Substitutions in a nanobody against a phosphopantetheine-binding protein

The target was a phosphopantetheine-binding protein from Micromonosporaceae, possibly a single domain of it.

Target sequence: MSHWIESLFTGLLPEATIAAAVADYPAYRDVDLAELGLESLATMQIAIRMTELFNYEIDYEAFTIGALQTLGGIERQLGLALTEV

Starting nanobody, numbered sequentially along the chain: QVQLQESGGGLVQAGGSLRLSCKASGIILSNYIVTWYRQAPGKERELVALIYRSGLVYTVDSVKGRFTISRDNVQNTVYLEMNNLKPEDTAVYYCNAERSSYGPDYWGQGTQVTVSS

Every structure and effect reported here came from computational prediction, and none was measured.

Step 1. With Y58F in CDR2, predicted binding improved. Phe58 lay against Ala20, Ala23, Asp24 and Tyr28 of the target, just as Tyr58 had, while binder Leu56 lost its contact with target Val31. The tyrosine hydroxyl had made no hydrogen bond to the target, so a plain ring probably suited this largely nonpolar helical surface better. The substitution was carried into the parent sequence.

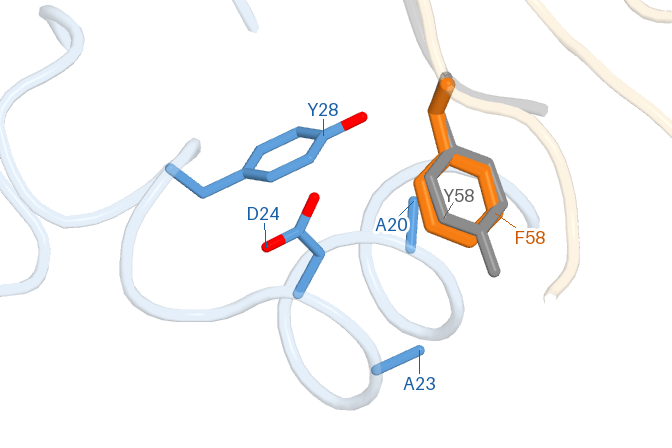
Y58F beside target Ala20, Ala23, Asp24 and Tyr28, with the old side chain in gray, the new one in orange and target residues in blue. These views use one predicted model apiece and draw its polar contacts as dashes; a bond that most other predictions lack is treated as absent in the text.

Step 2. Once S101A was introduced in CDR3, the modelled interaction strengthened. Ser101 had hydrogen-bonded to the backbone of target Gly11 and Leu12. Alanine gave up those bonds but stayed in contact with Leu12 and Leu13. A small nonpolar group may have fitted these leucines well enough to outweigh the loss, since a hydroxyl must shed water before it can bond at an interface. Ala101 was retained.

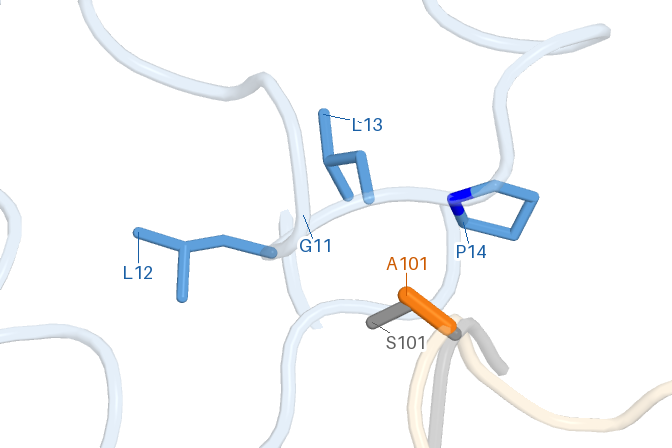
S101A and the target loop of Gly11, Leu12, Leu13 and Pro14.

Step 3. I33V in CDR1 and S100V in CDR3 were made together, and the result was a large decline in predicted binding. Ile33 had grazed target Pro14, Thr17 and Glu35 to Gly37, whereas the shorter valine kept no consistent contact. Val100 still touched target Gly37 but lost the serine's packing and hydrogen bond with Glu39. Binder Ala101 also left target Leu13, although binder Lys64 gained a salt bridge to Asp24. Either substitution could have caused the decline, and both were dropped.

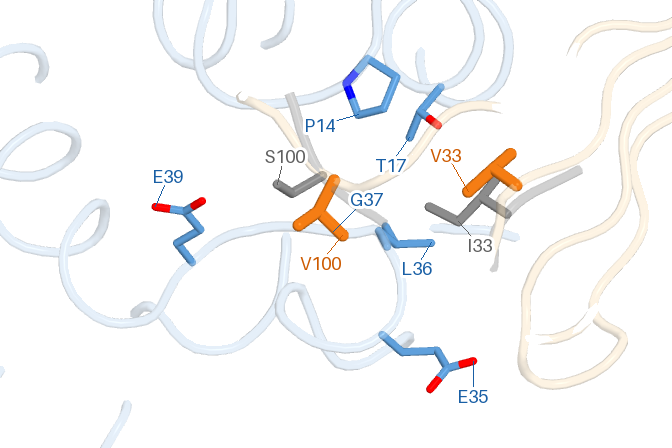
I33V and S100V with target Pro14, Thr17, Glu35, Leu36, Gly37 and Glu39.

Step 4. On this prediction, Y52L in CDR2 left binding about the same. Tyr52 had hydrogen-bonded to target Thr17 and Tyr28 and rested against both, as well as Leu36. Leucine lost the bonds and lay against Glu35 and Leu36. Meanwhile, binder Ile33 settled against target Thr17, and the backbone of binder Val57 bonded to Tyr28, which may have compensated. The parent sequence kept Tyr52.

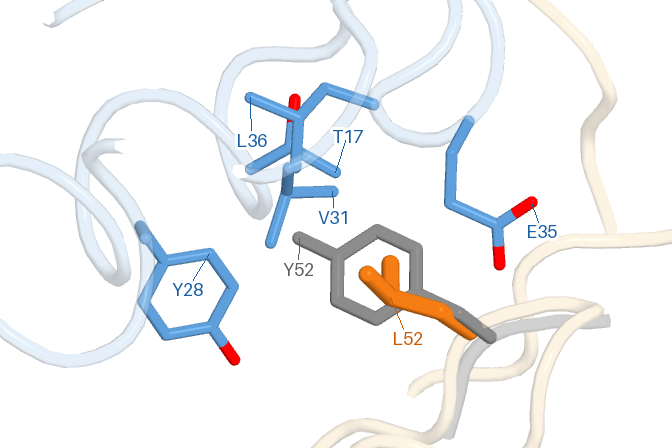
Y52L among target Thr17, Tyr28, Val31, Glu35 and Leu36.

Step 5. The form carrying Y52F and L56F, both in CDR2, was predicted to perform far worse than the parent sequence. Tyr52 had bonded to target Thr17 and Tyr28, and Leu56 had leaned on that same Tyr28. The variant could not be placed reliably on the target, so its contacts were unknown. It both removed a hydroxyl and added bulk near one target residue, and this step could not separate the two effects. Neither substitution was kept.

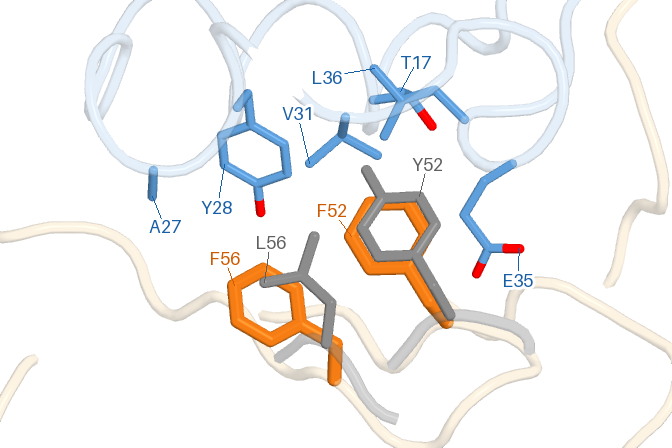
Y52F and L56F with target Thr17, Ala27, Tyr28, Val31, Glu35 and Leu36.

Step 6. The F58L substitution seemed to hurt predicted binding. Leucine reached target Ala16 and Ala20 but lost the ring's contacts with Ala23, Asp24 and Tyr28. Binder Leu50, Ser54 and Glu98 also lost contacts, while Ala101 and Tyr102 gained hydrogen bonds to the target backbone. The smaller side chain apparently could not span the helical patch, and the interface shifted around it. Phe58 stayed.

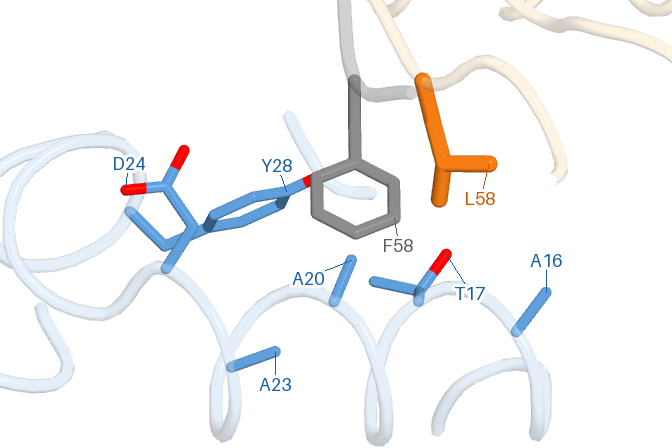
F58L against target Ala16, Thr17, Ala20, Ala23, Asp24 and Tyr28.

Step 7. With A101Y, predicted binding worsened sharply. Tyrosine added target Gly11 and Pro14 to the two leucines that alanine had touched, and its backbone bonded to that of Gly37. Binder Tyr102 gained a bond to the Gly11 backbone, but in CDR2, Arg53 lost its bond to the backbone of target Ala34. The bulky ring may have gained local contact at the expense of the fit elsewhere. It was not adopted.

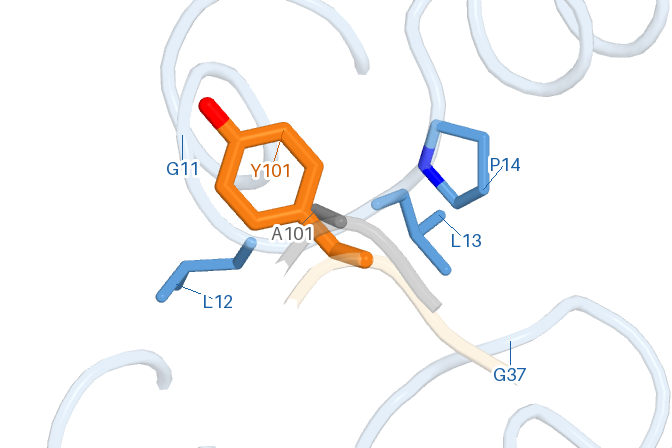
A101Y with target Gly11, Leu12, Leu13, Pro14 and Gly37.

Step 8. When I33L was introduced, the modelled interaction weakened. Leucine pressed on target Pro14, which isoleucine had only brushed. However, three binder residues lost hydrogen bonds to the target: Arg53 to the Ala34 backbone, Ser54 through its own backbone to Glu35, and Ser100 to Glu39. Moving the side-chain branch seemed to disturb both CDR2 and CDR3, suggesting that Ile33 helped to seat them. The parent sequence was unchanged.

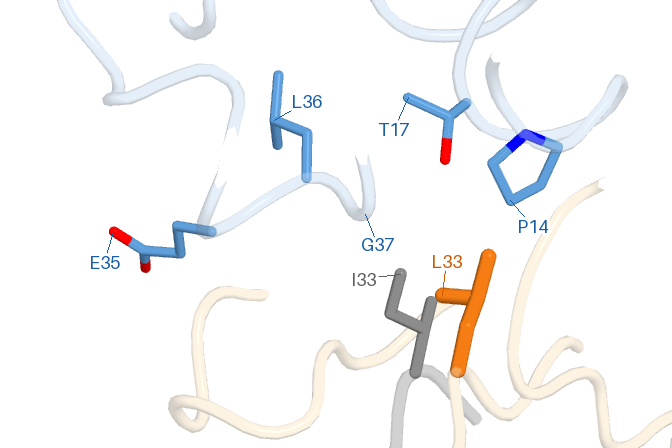
I33L near target Pro14, Thr17, Glu35, Leu36 and Gly37.

Step 9. R99T was made in CDR3, with essentially no change in predicted binding. Arginine and threonine each made only a glancing contact with target Gly37. Because a long, charged side chain could be exchanged for a short, neutral one, the position appeared to contribute little to the interface. The substitution was not carried forward.

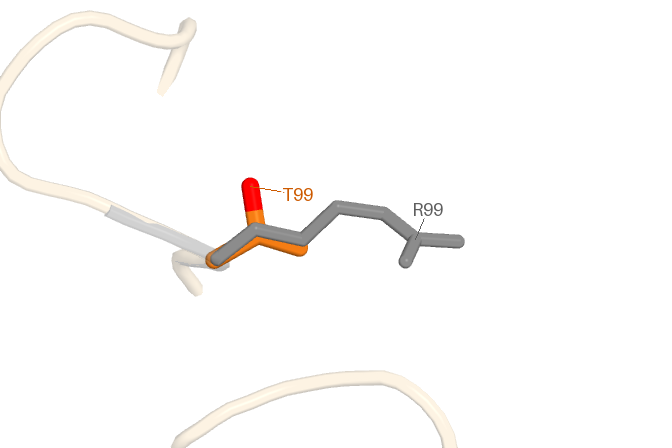
R99T, with no target residue close enough to be drawn.

Step 10. On its own, Y52F was predicted to make binding much weaker. The ring still lay against target Thr17, Tyr28 and Leu36, but its hydrogen bonds were gone. Binder Phe58 lost contact with target Asp24 and Tyr28, although the backbone of binder Val57 gained a bond to Tyr28. Since leucine had been tolerated, the hydroxyl was not indispensable. More likely, a ring in this spot needed it to satisfy polar neighbours, whereas leucine allowed a different arrangement. This loss alone could have accounted for step 5, and Tyr52 stayed.

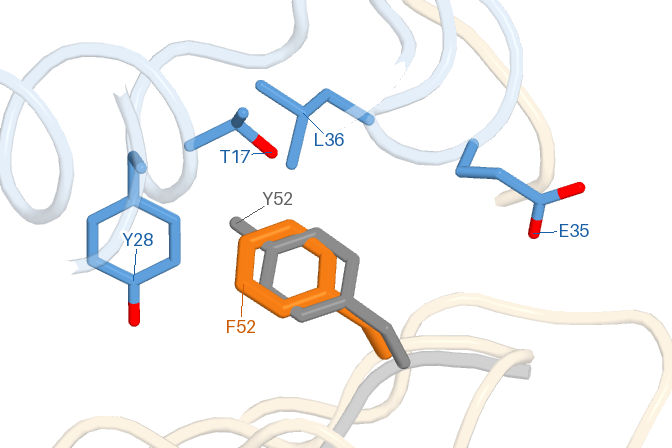
Y52F with target Thr17, Tyr28, Glu35 and Leu36.

Step 11. The variant combining S54T and F58M in CDR2 fared far worse in prediction than the parent sequence. Ser54 had hydrogen-bonded to target Glu35 through both backbone and side chain, whereas threonine merely touched it. Methionine held on to target Ala20 and Tyr28 but lost Ala23 and Asp24. Both sites thus gave up interactions, and the decline could not be assigned to either. The pair was discarded.

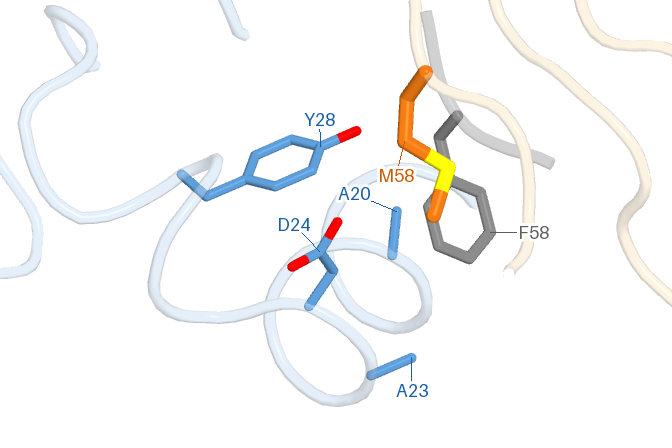
F58M, one of the two substitutions, with target Ala20, Ala23, Asp24 and Tyr28.

Step 12. S100R appeared to be harmful to predicted binding. Serine had sat against target Gly37 and Glu39 and hydrogen-bonded to the latter. Arginine formed a salt bridge with Glu39 but lost Gly37. A charge pair on an exposed loop may have been worth less than the close fit of a small hydroxyl, particularly given the cost of ordering a long side chain. Ser100 was kept.

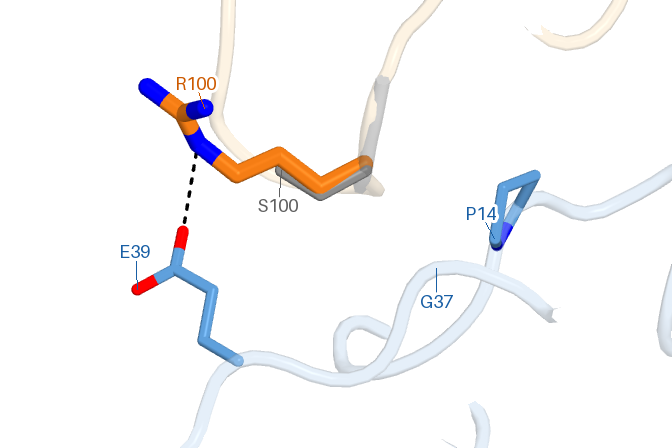
S100R near target Pro14, Gly37 and Glu39.

Step 13. With S54R and R99K together, predicted binding improved. Arg54 kept the backbone hydrogen bond to target Glu35 and packed against that residue in place of the serine's side-chain bond. Binder Tyr52 also gained contact with Glu35. Lys99, like the arginine before it, only skimmed target Gly37. Positive charge near the glutamate was a plausible cause, although Arg54 formed no salt bridge and neither substitution was tested alone. Both entered the parent sequence.

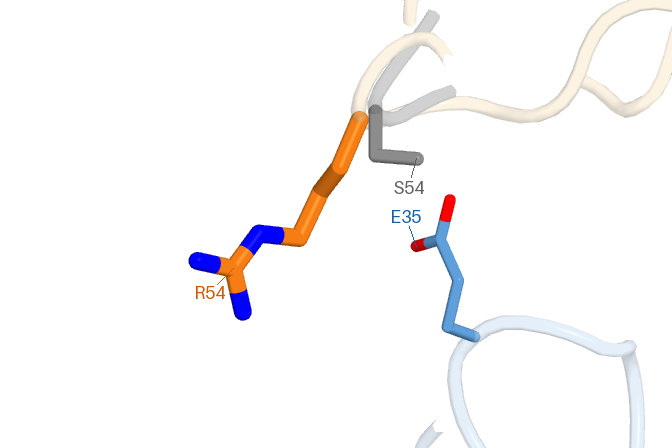
S54R, one of the two substitutions, beside target Glu35.

Step 14. After Y52N was introduced, the modelled interaction weakened greatly. Tyr52 had by then been packing on target Thr17, Tyr28, Glu35 and Leu36 and bonding to the first two. No dependable binding arrangement emerged for the variant. Asparagine was probably too short to reproduce the tyrosine's bonds and too polar to pack as leucine had. It was rejected.

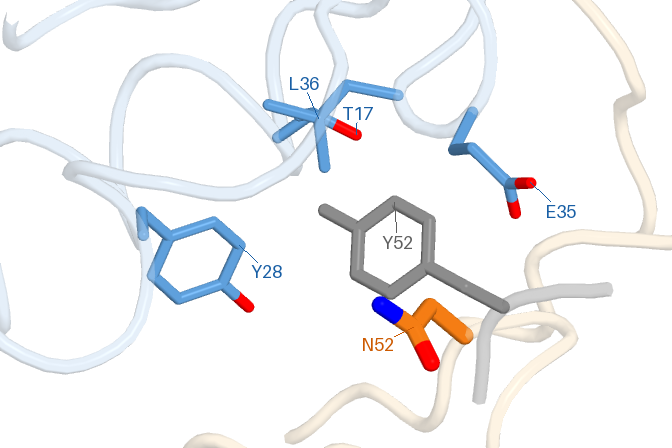
Y52N with target Thr17, Tyr28, Glu35 and Leu36.

Step 15. E98Q was made in CDR3, and predicted binding held about steady. Glutamine rested on target Pro14 as glutamate had. The two side chains are similar in size and shape, so this contact appeared not to depend on the negative charge. The parent sequence retained Glu98.

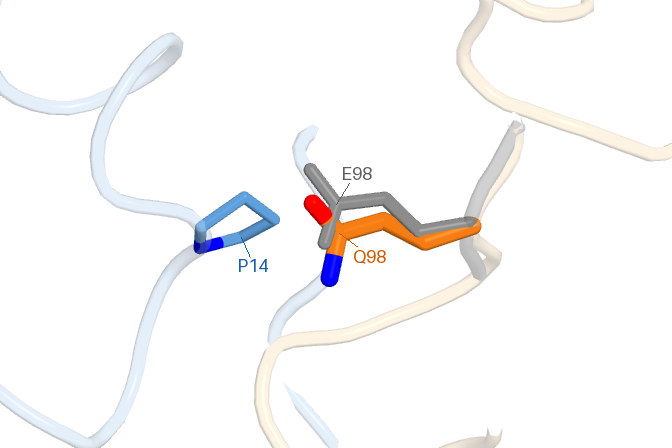
E98Q beside target Pro14.

Step 16. On this prediction, R54D made binding far weaker. Arg54 had lain against target Glu35 and bonded to it through the backbone, but the position of the aspartate variant on the target was uncertain. Repulsion between neighbouring carboxylates was a likely explanation, consistent with neutral serine and positive arginine both having been accommodated here. Arg54 stayed.

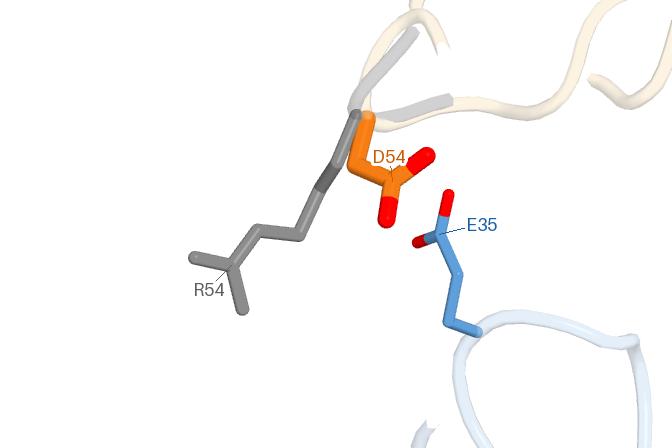
R54D near target Glu35, with the variant laid onto the earlier design's pose.

Step 17. The F58V form was predicted to bind far less well than the parent sequence. Phenylalanine had covered target Ala20, Ala23, Asp24 and Tyr28, whereas the variant gave no reliable complex from which to read contacts. Valine is shorter still than leucine and presumably left more of this patch uncovered. The substitution was dropped.

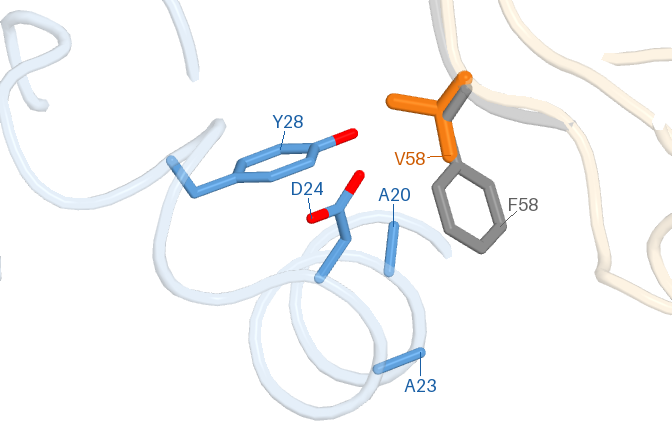
F58V near target Ala20, Ala23, Asp24 and Tyr28, with the variant laid onto the earlier design's pose.

Step 18. A101W seemed to damage predicted binding severely. Tryptophan kept target Leu13 and reached Gly11 and Pro14, but both it and binder Tyr102 lost contact with Leu12. Binder Arg54 gained a salt bridge to target Glu35, which did not offset the change. As with tyrosine, a large ring probably prevented CDR3 from sitting properly against this loop. Ala101 was retained.

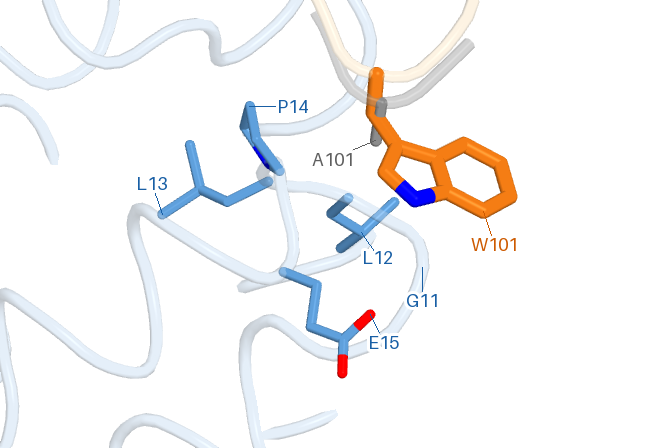
A101W with target Gly11, Leu12, Leu13, Pro14 and Glu15.

The best design was the one reached in step 13, carrying S54R, Y58F, R99K and S101A. It was predicted to bind far better than the starting nanobody, and its interface was modelled with confidence.

Final sequence: QVQLQESGGGLVQAGGSLRLSCKASGIILSNYIVTWYRQAPGKERELVALIYRRGLVFTVDSVKGRFTISRDNVQNTVYLEMNNLKPEDTAVYYCNAEKSAYGPDYWGQGTQVTVSS

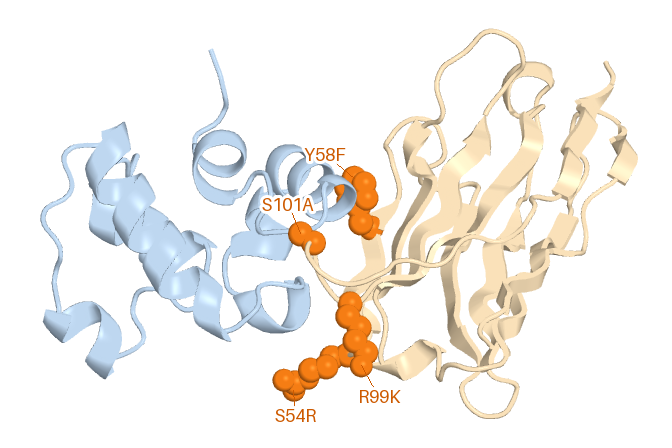
The whole final complex, with the target in pale blue, the binder in pale orange and side chains that differ from the start as orange spheres.

The predictions favored a binder that covered the target's helical surface with CDR2 and met its loops with small CDR3 side chains. Phenylalanine was preferred at binder position 58, across target Ala20, Ala23, Asp24 and Tyr28, while binder Leu47 and Leu50 covered Ala16. Position 52 was served by a tyrosine bonding to target Thr17 and Tyr28, with leucine a comparable alternative. Target Glu35 was held by binder Arg53, through hydrogen bonds and a salt bridge, and by Arg54, whose benefit was seen only together with Lys99. In CDR3, serine was favored at 100, facing target Glu39, and alanine at 101, against Leu12 and Leu13. Isoleucine was the best residue tried at 33, while positions 98 and 99 tolerated the changes tested.

The predictions argued against smaller aliphatic residues at 58, phenylalanine or asparagine at 52, aspartate at 54, arginine at 100 and large rings at 101. New contacts, even salt bridges, did not improve predicted binding when they came with a poorer fit elsewhere.